Q: What surface of the target does the binder cover?

A: The target is a CoA-binding domain-containing protein from the Terrabacteria group. The binder, a nanobody, covers a helix and its neighboring loops and reaches toward nearby strands. Structures and outcomes here all come from computer prediction, with nothing measured in a lab.

Q: Here are the sequences, each numbered straight through with no antibody scheme.

Target: MMTSRHVSAELLHRLFRPRSIALVGATDNSRWSIFTFENLKTYGFSGPIYLVNPNRTIVHGEQAYKTLHALPEPVDLAFIMLPTKYVLSTIKEAAELGTTNFVVLTSGFSEVGERV

Starting nanobody: EVQLVESGGGLVQAGGSLRLSCAASGFTLGGNFNYWYRQAPGKEREWVAAITPSGNLYYADSVKGRFTISRDNSKNTVYLQMNSLKPEDTAVYYCNVVRALGLLSYEEYWGQGTQVTVSS

A model of the two together, with the target as the first chain:
């Protein structure tokens, strides 16, 4: 069945080259959010980056969206930068909207902040 | 060898100002993420301000409008200008530098901290 190979190839392409990205839980108060946003803008990603935060209208100097449902399109890849208790429900919501790829970012910066 | 040395802390009355410095040796601060953190006794370390490789500035809500982060690449130094200080700003202030190694990978370095005490 040609369609199953097509689906697999398209899925692999999206894993390596997402067309659109959401930063869920993006905030100017998070090192992960600042770090990921800056690196995406600077070094490799040319598609839209949507910032999602229910409590902020401006994040990283750009307009933020209040919810995943408010995005103009389902994204290929979602970075989830939320407290652990919200991660599964957020993945479920994004998957229902059509998102298939996820990166879950913890507060590793704060736990790894030892002097070296 | 990388070293970060904070200075400029001290005792100040509420409403006063202090300027913290973070001098780096063993690497260049420009091109990296530079953060200020603070830790009050018995509390978790909290983020205060950031300046990115591209020069974008970010502040915690609790310090917006009162604190200013800056970087002087010619002196390899990051500053935190703290105005309108409140007793709640009392903490050890730490300089933190993050060097990106990839999209989600990094090295980070911390200074030893400088004490800021704001008396009422």

Take S54G with G102Y. Ser54 in CDR2 hydrogen-bonds to target Glu38, and Gly102 in CDR3 grazes target Phe35 and Asn39. Good idea or bad idea for binding?

A: Bad idea; predicted binding drops. Tyr102 makes a backbone hydrogen bond to target Asn39, but Gly54 has no lasting contact, and binder Thr52 loses its hydrogen bond to Glu38. Loosening that polar cluster may be the cost, though the substitutions can't be judged separately. The starting nanobody remains the working design.

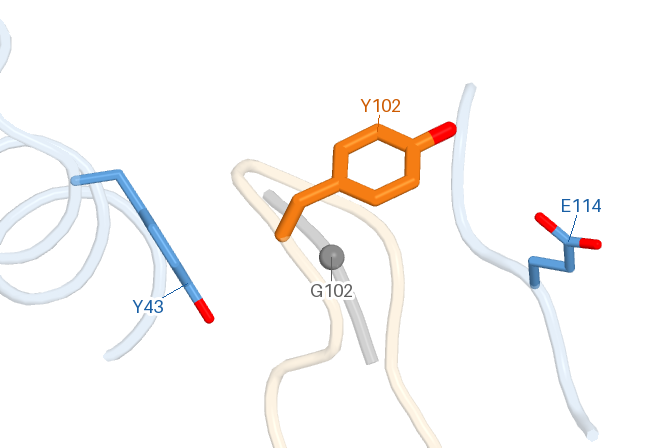
G102Y near target Tyr43 and Glu114, with the old side chain gray, the new one orange and target residues blue. Here and below, any dashes link polar atoms that lie close in one sampled model; the description keeps to bonds found in a majority of the models.

Q: Leu103 in CDR3 rests against target Asn39 and Leu40, with a backbone hydrogen bond to Asn39. Does L103N weaken binding?

A: Yes, sharply in the prediction, and the variant can't be placed reliably on the target. Asparagine is similar in size but polar, so this spot probably needs a hydrophobic side chain.

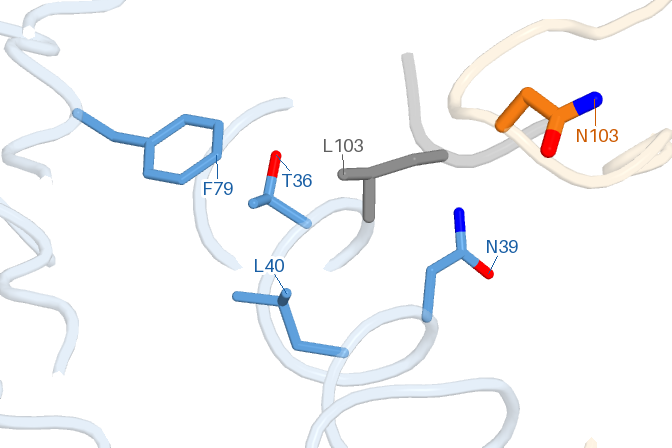
L103N laid onto the earlier pose, with target Thr36, Asn39, Leu40 and Phe79.

Q: Tyr106 in CDR3 sits among target Trp32, Phe35 and Phe109. Does Y106F make the binder less effective?

A: No, it is predicted to be about equally effective. Phenylalanine touches the same aromatic residues, suggesting that the ring matters more than the hydroxyl. Tyrosine stays.

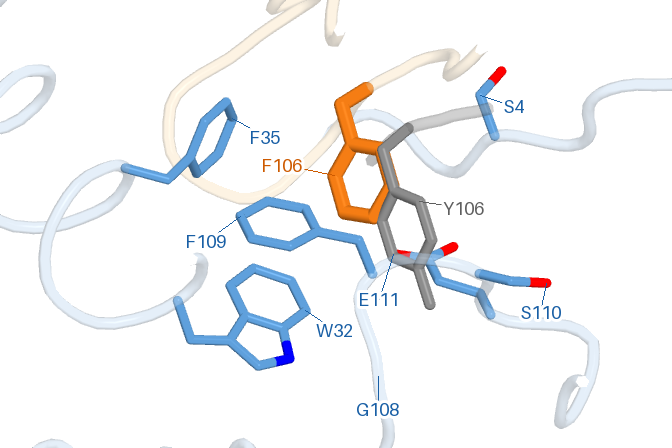
Y106F with target Trp32, Phe35 and Phe109.

Q: Thr52 in CDR2 lies against target Glu38 and hydrogen-bonds to it. What is your best estimate for T52K?

A: It weakens binding greatly, by this estimate, leaving no dependable pose. Lysine beside glutamate sounds attractive, but its long chain may not fit where the compact threonine sits.

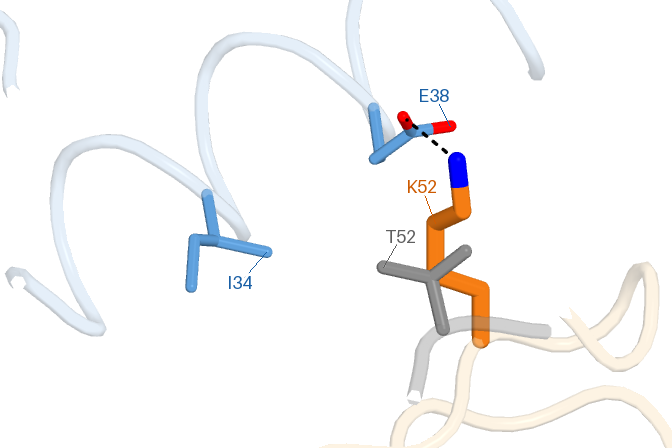
T52K with target Ile34 and Glu38.

Q: Glu108 in CDR3 forms a salt bridge with target Arg31. In which direction does E108S push binding?

A: Upward, in the prediction. The bridge goes, as does binder Asn96's hydrogen bond to Arg31, and Ser108 only brushes target Ser110, Gly113 and Glu114. However, binder Tyr106 gains a hydrogen bond to the target's Ser110 backbone, and binder Tyr58 gains one to target His60. A small, neutral residue may let CDR3 settle against this acidic loop. E108S enters the working design.

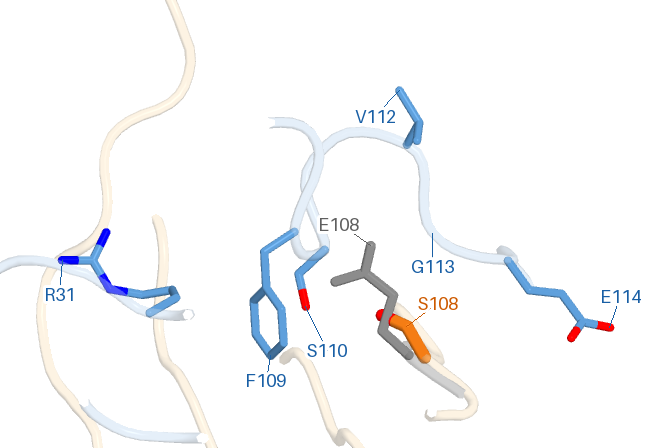
E108S with target Arg31, Ser110, Gly113 and Glu114.

Q: Binder Leu103 now touches target Asn39, Leu40, Tyr43 and Phe79, while Leu104 touches target Phe79, Val103 and Leu105. Is L103I with L104I a good idea or a bad one?

A: A good one; predicted affinity rises. Ile103 keeps its contacts and adds target Ala9. Ile104 trades target Val103 for Val7 and Trp32. Isoleucine branches closer to the backbone, which may fit this hydrophobic patch better, though the credit belongs to the pair. Both are carried forward.

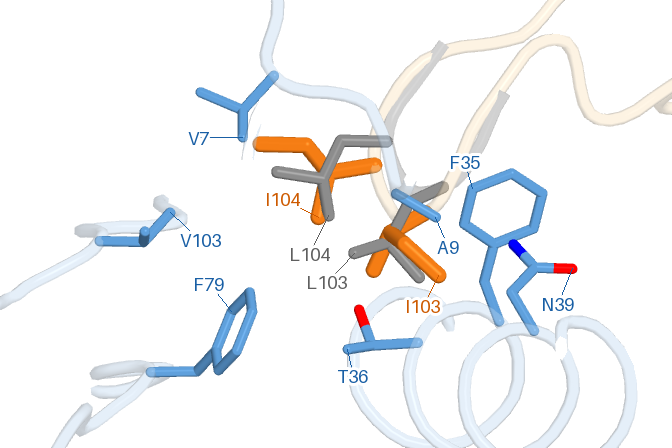
L103I and L104I with target Val7, Ala9, Asn39, Phe79 and Val103.

Q: Glu107 in CDR3 makes a salt bridge with target Arg115. Does E107R weaken binding?

A: No, predicted binding looks unaffected. Arg107 finds no steady partner, while binder Asn56 picks up a hydrogen bond to target Glu38. The bridge seems to be worth little, as is common for charge pairs exposed to water. Glu107 stays.

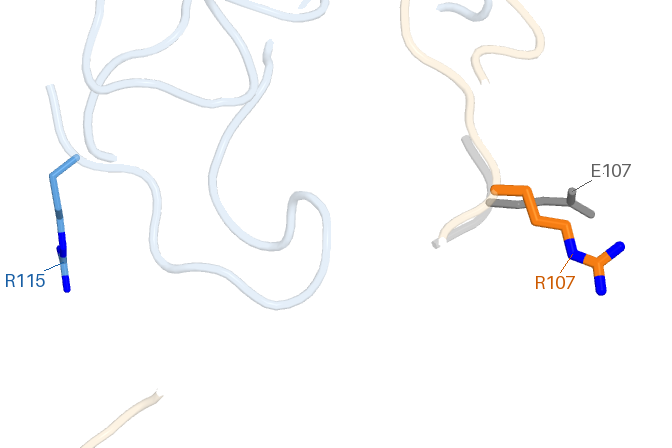
E107R with target Arg115.

Q: Tyr35 in CDR1 touches target Arg31 and Phe109, and binder Ile103 occupies the patch around target Leu40 and Phe79. Does Y35H with I103S leave the binder less effective?

A: Yes, far less in the prediction, with no trustworthy placement. Serine strips hydrophobic bulk from position 103, echoing the asparagine result, but the histidine may also contribute. Neither is kept.

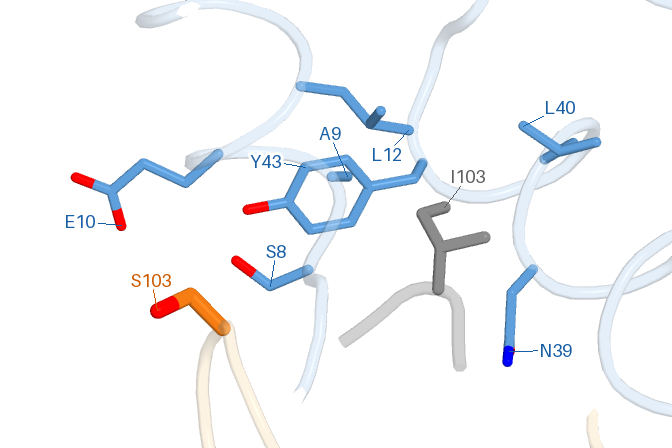
I103S laid onto the earlier pose, with target Ala9, Asn39, Leu40 and Tyr43.

Q: Binder Tyr106 now has that hydrogen bond to the target's Ser110 backbone as well as its aromatic contacts. Would you estimate that Y106F strengthens, weakens or preserves binding here?

A: Preserves it, by this estimate. Phe106 loses Ser110 but keeps target Trp32, Phe35 and Phe109. The hydrogen bond looks dispensable, so it is unlikely to explain the E108S gain by itself. The working design is unchanged.

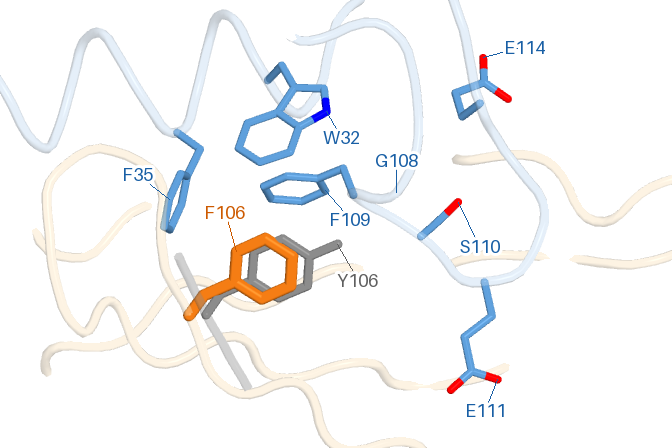
Y106F with target Trp32, Phe35, Phe109 and Ser110.

Q: Starting from the same tyrosine and the same contacts, which way does Y106P push binding?

A: Steeply downward in the prediction, and the pose becomes uncertain. Proline removes the aromatic ring and constrains the backbone, and either change could unseat CDR3.

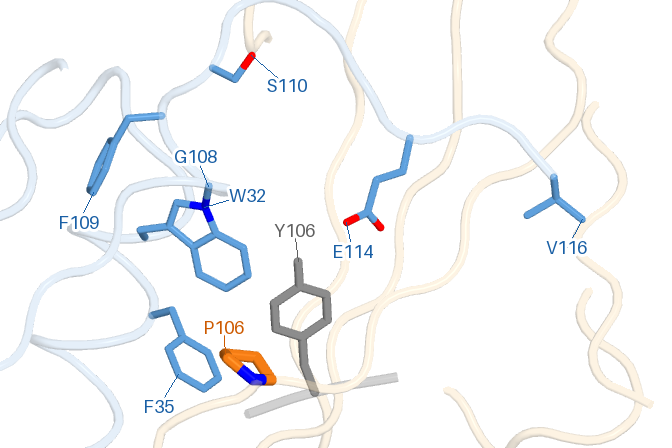
Y106P with target Trp32, Phe35, Phe109 and Ser110.

Q: In CDR3, Ser105 skims target Val7 and Phe35, and Ser108 skims target Ser110, Gly113 and Glu114. Good idea or bad idea to combine S105G and S108Y?

A: Bad idea; predicted binding falls a long way, and no convincing pose emerges. Tyrosine might crowd the target loop, or glycine might make CDR3 too flexible. The light original contacts don't settle which.

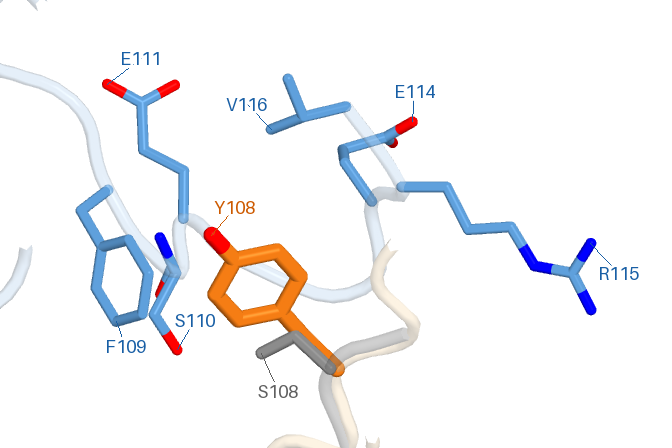
S108Y laid onto the earlier pose, with target Phe109, Ser110, Glu111 and Glu114.

Q: Phe33 in CDR1 lies across target Ile34, Phe35, Glu38 and Asn39, and binder Thr52 hydrogen-bonds to Glu38. Does F33L with T52N weaken binding?

A: Yes, the predicted loss is large. Asn52 still bonds to Glu38, but Leu33 touches only that glutamate. The pose shifts, and binder Tyr35 leaves target Arg31 and Phe109. Losing the broad ring against the helix is a plausible cause, though not an isolated one.

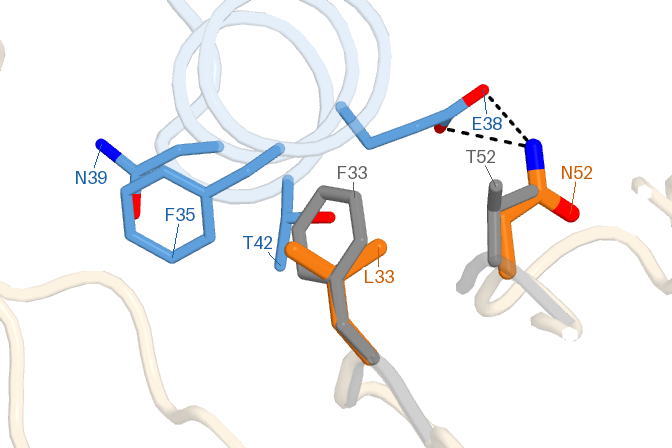
F33L and T52N, with the old binder laid onto the new pose, beside target Phe35, Glu38 and Asn39.

Q: Binder Ile103 touches target Ala9, Asn39, Leu40, Tyr43 and Phe79, and Ile104 touches target Val7, Trp32, Phe79 and Leu105. Does I103M with I104V make the binder less effective?

A: Yes, much less effective as modelled. Met103 keeps just Leu40 and the backbone bond to Asn39, Val104 keeps just Phe79, and the pose moves. Both are hydrophobic, so shape and reach evidently count too. The isoleucines stay.

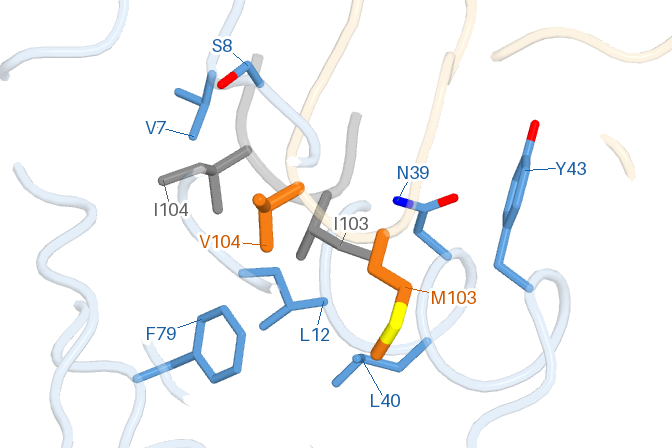
I103M and I104V with target Val7, Asn39, Leu40, Tyr43 and Phe79.

Q: Binder Ser105 is only lightly in touch with target Val7 and Phe35. What is your estimate for S105D?

A: Binding is preserved, by this estimate. Asp105 merely grazes target Phe35, so this position probably has room for a charge. The substitution isn't adopted.

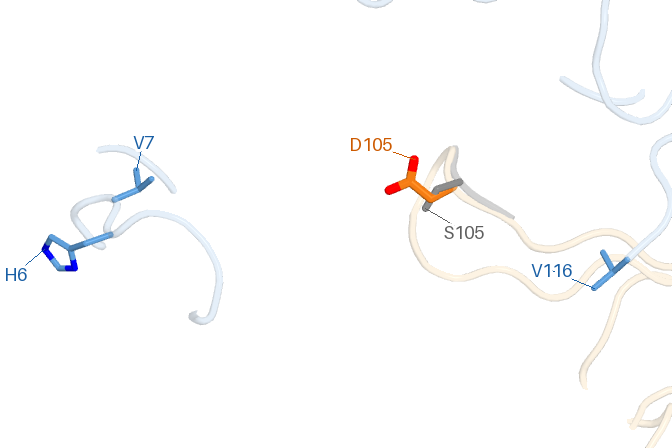
S105D with target His6, Val7 and Val116.

Q: Binder Phe33 covers target Ile34, Phe35, Glu38 and Asn39, and Pro53 in CDR2 leans on Glu38. Where does F33R with P53V push binding?

A: Far downward, in the prediction. Arg33 retains target Phe35, forms a salt bridge with Glu38 and hydrogen-bonds to Asn39, while Val53 bonds to Glu38 through its backbone. Those new bonds apparently don't make up for losing the aromatic ring, the proline's rigidity, or both.

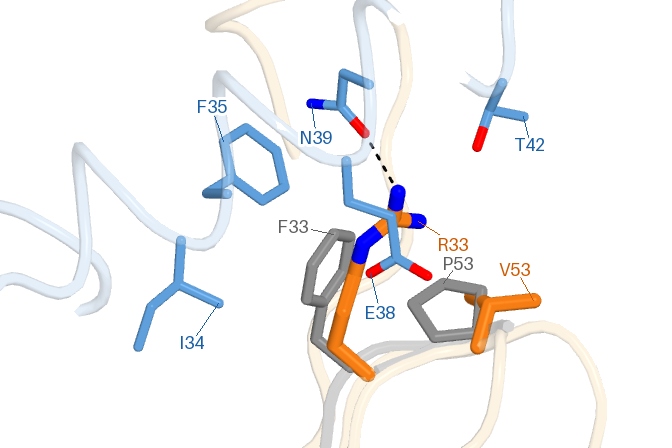
F33R and P53V with target Ile34, Phe35, Glu38 and Asn39.

Q: Binder Tyr35 rests on target Arg31 and Phe109, and binder Ser105 brushes target Val7 and Phe35. Is Y35F with S105E a good idea or a bad one?

A: A good one; computed affinity rises. The binder's new Phe35 keeps the same partners, and Glu105 just skims target Ser8 and Phe35, so the contacts don't explain the gain. Shedding a partly buried hydroxyl could help, but neither substitution appears alone. Both join the working design.

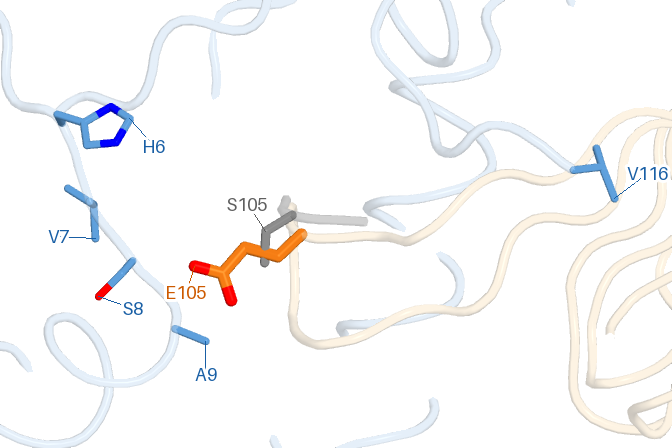
S105E with target His6, Val7, Ser8 and Ala9.

Q: Asn96 in CDR3 now hydrogen-bonds to target Ser110. Does N96K weaken binding?

A: No, modelled binding holds steady. Lys96 forms a salt bridge with target Glu111, and binder Trp110 also meets that glutamate, but binder Asn96's and Ser108's hydrogen bonds to Ser110 are gone. It looks like an even trade, and Asn96 stays.

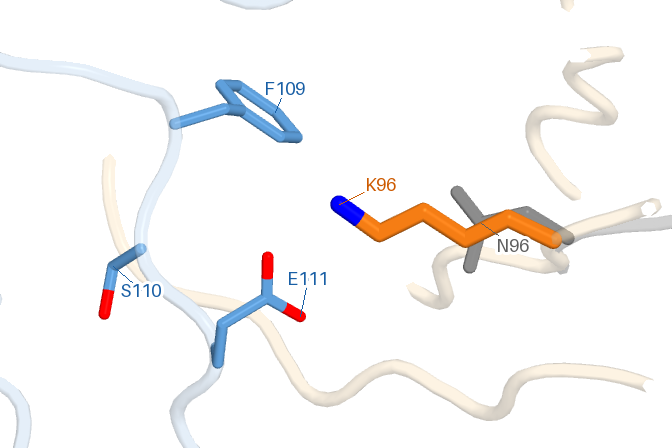
N96K with target Phe109, Ser110 and Glu111.

Q: Which design comes out best overall?

A: The one carrying Y35F, L103I, L104I, S105E and E108S. It is predicted to bind far better than the starting nanobody, with a confidently modelled interface.

Final sequence: EVQLVESGGGLVQAGGSLRLSCAASGFTLGGNFNFWYRQAPGKEREWVAAITPSGNLYYADSVKGRFTISRDNSKNTVYLQMNSLKPEDTAVYYCNVVRALGIIEYESYWGQGTQVTVSS

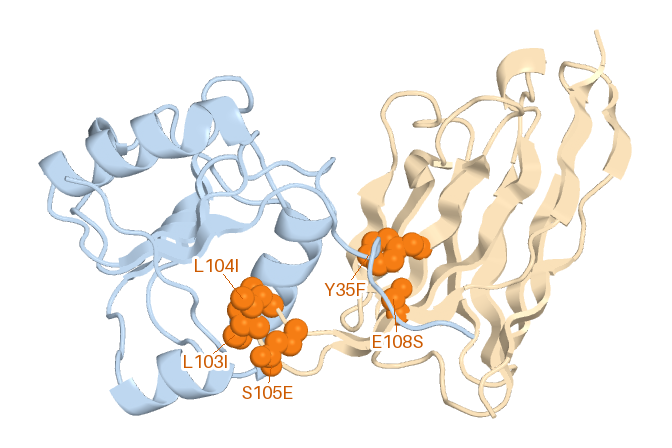
The final complex, with the target pale blue, the binder pale orange and side chains that differ from the start as orange spheres.

Q: So what does this target want from a binder?

A: The predictions favor well-fitted hydrophobic contact, largely from CDR3. Isoleucines at binder positions 103 and 104 suit the patch around target Leu40, Phe79 and Leu105. Position 106 wants an aromatic ring, tyrosine or phenylalanine, against target Trp32, Phe35 and Phe109. In CDR1, the favored design has phenylalanine at 33, across the helix, and at 35, against target Arg31 and Phe109.

Polar contacts support that core. The predictions favor keeping binder Thr52, Pro53 and Ser54 around target Glu38, and a small, neutral serine at binder position 108 beside target Ser110. Binder position 105 accepts an acidic residue, and 96 and 107 tolerate a positive one.

They argue against polar side chains at 103, proline at 106 and lysine at 52. Replacing binder Phe33 or putting tyrosine at 108 also looks risky, though that evidence comes from paired substitutions. Salt bridges are a poor guide here: no variant that gains one is predicted to bind better, and giving up the bridge to target Arg31 comes with a predicted improvement.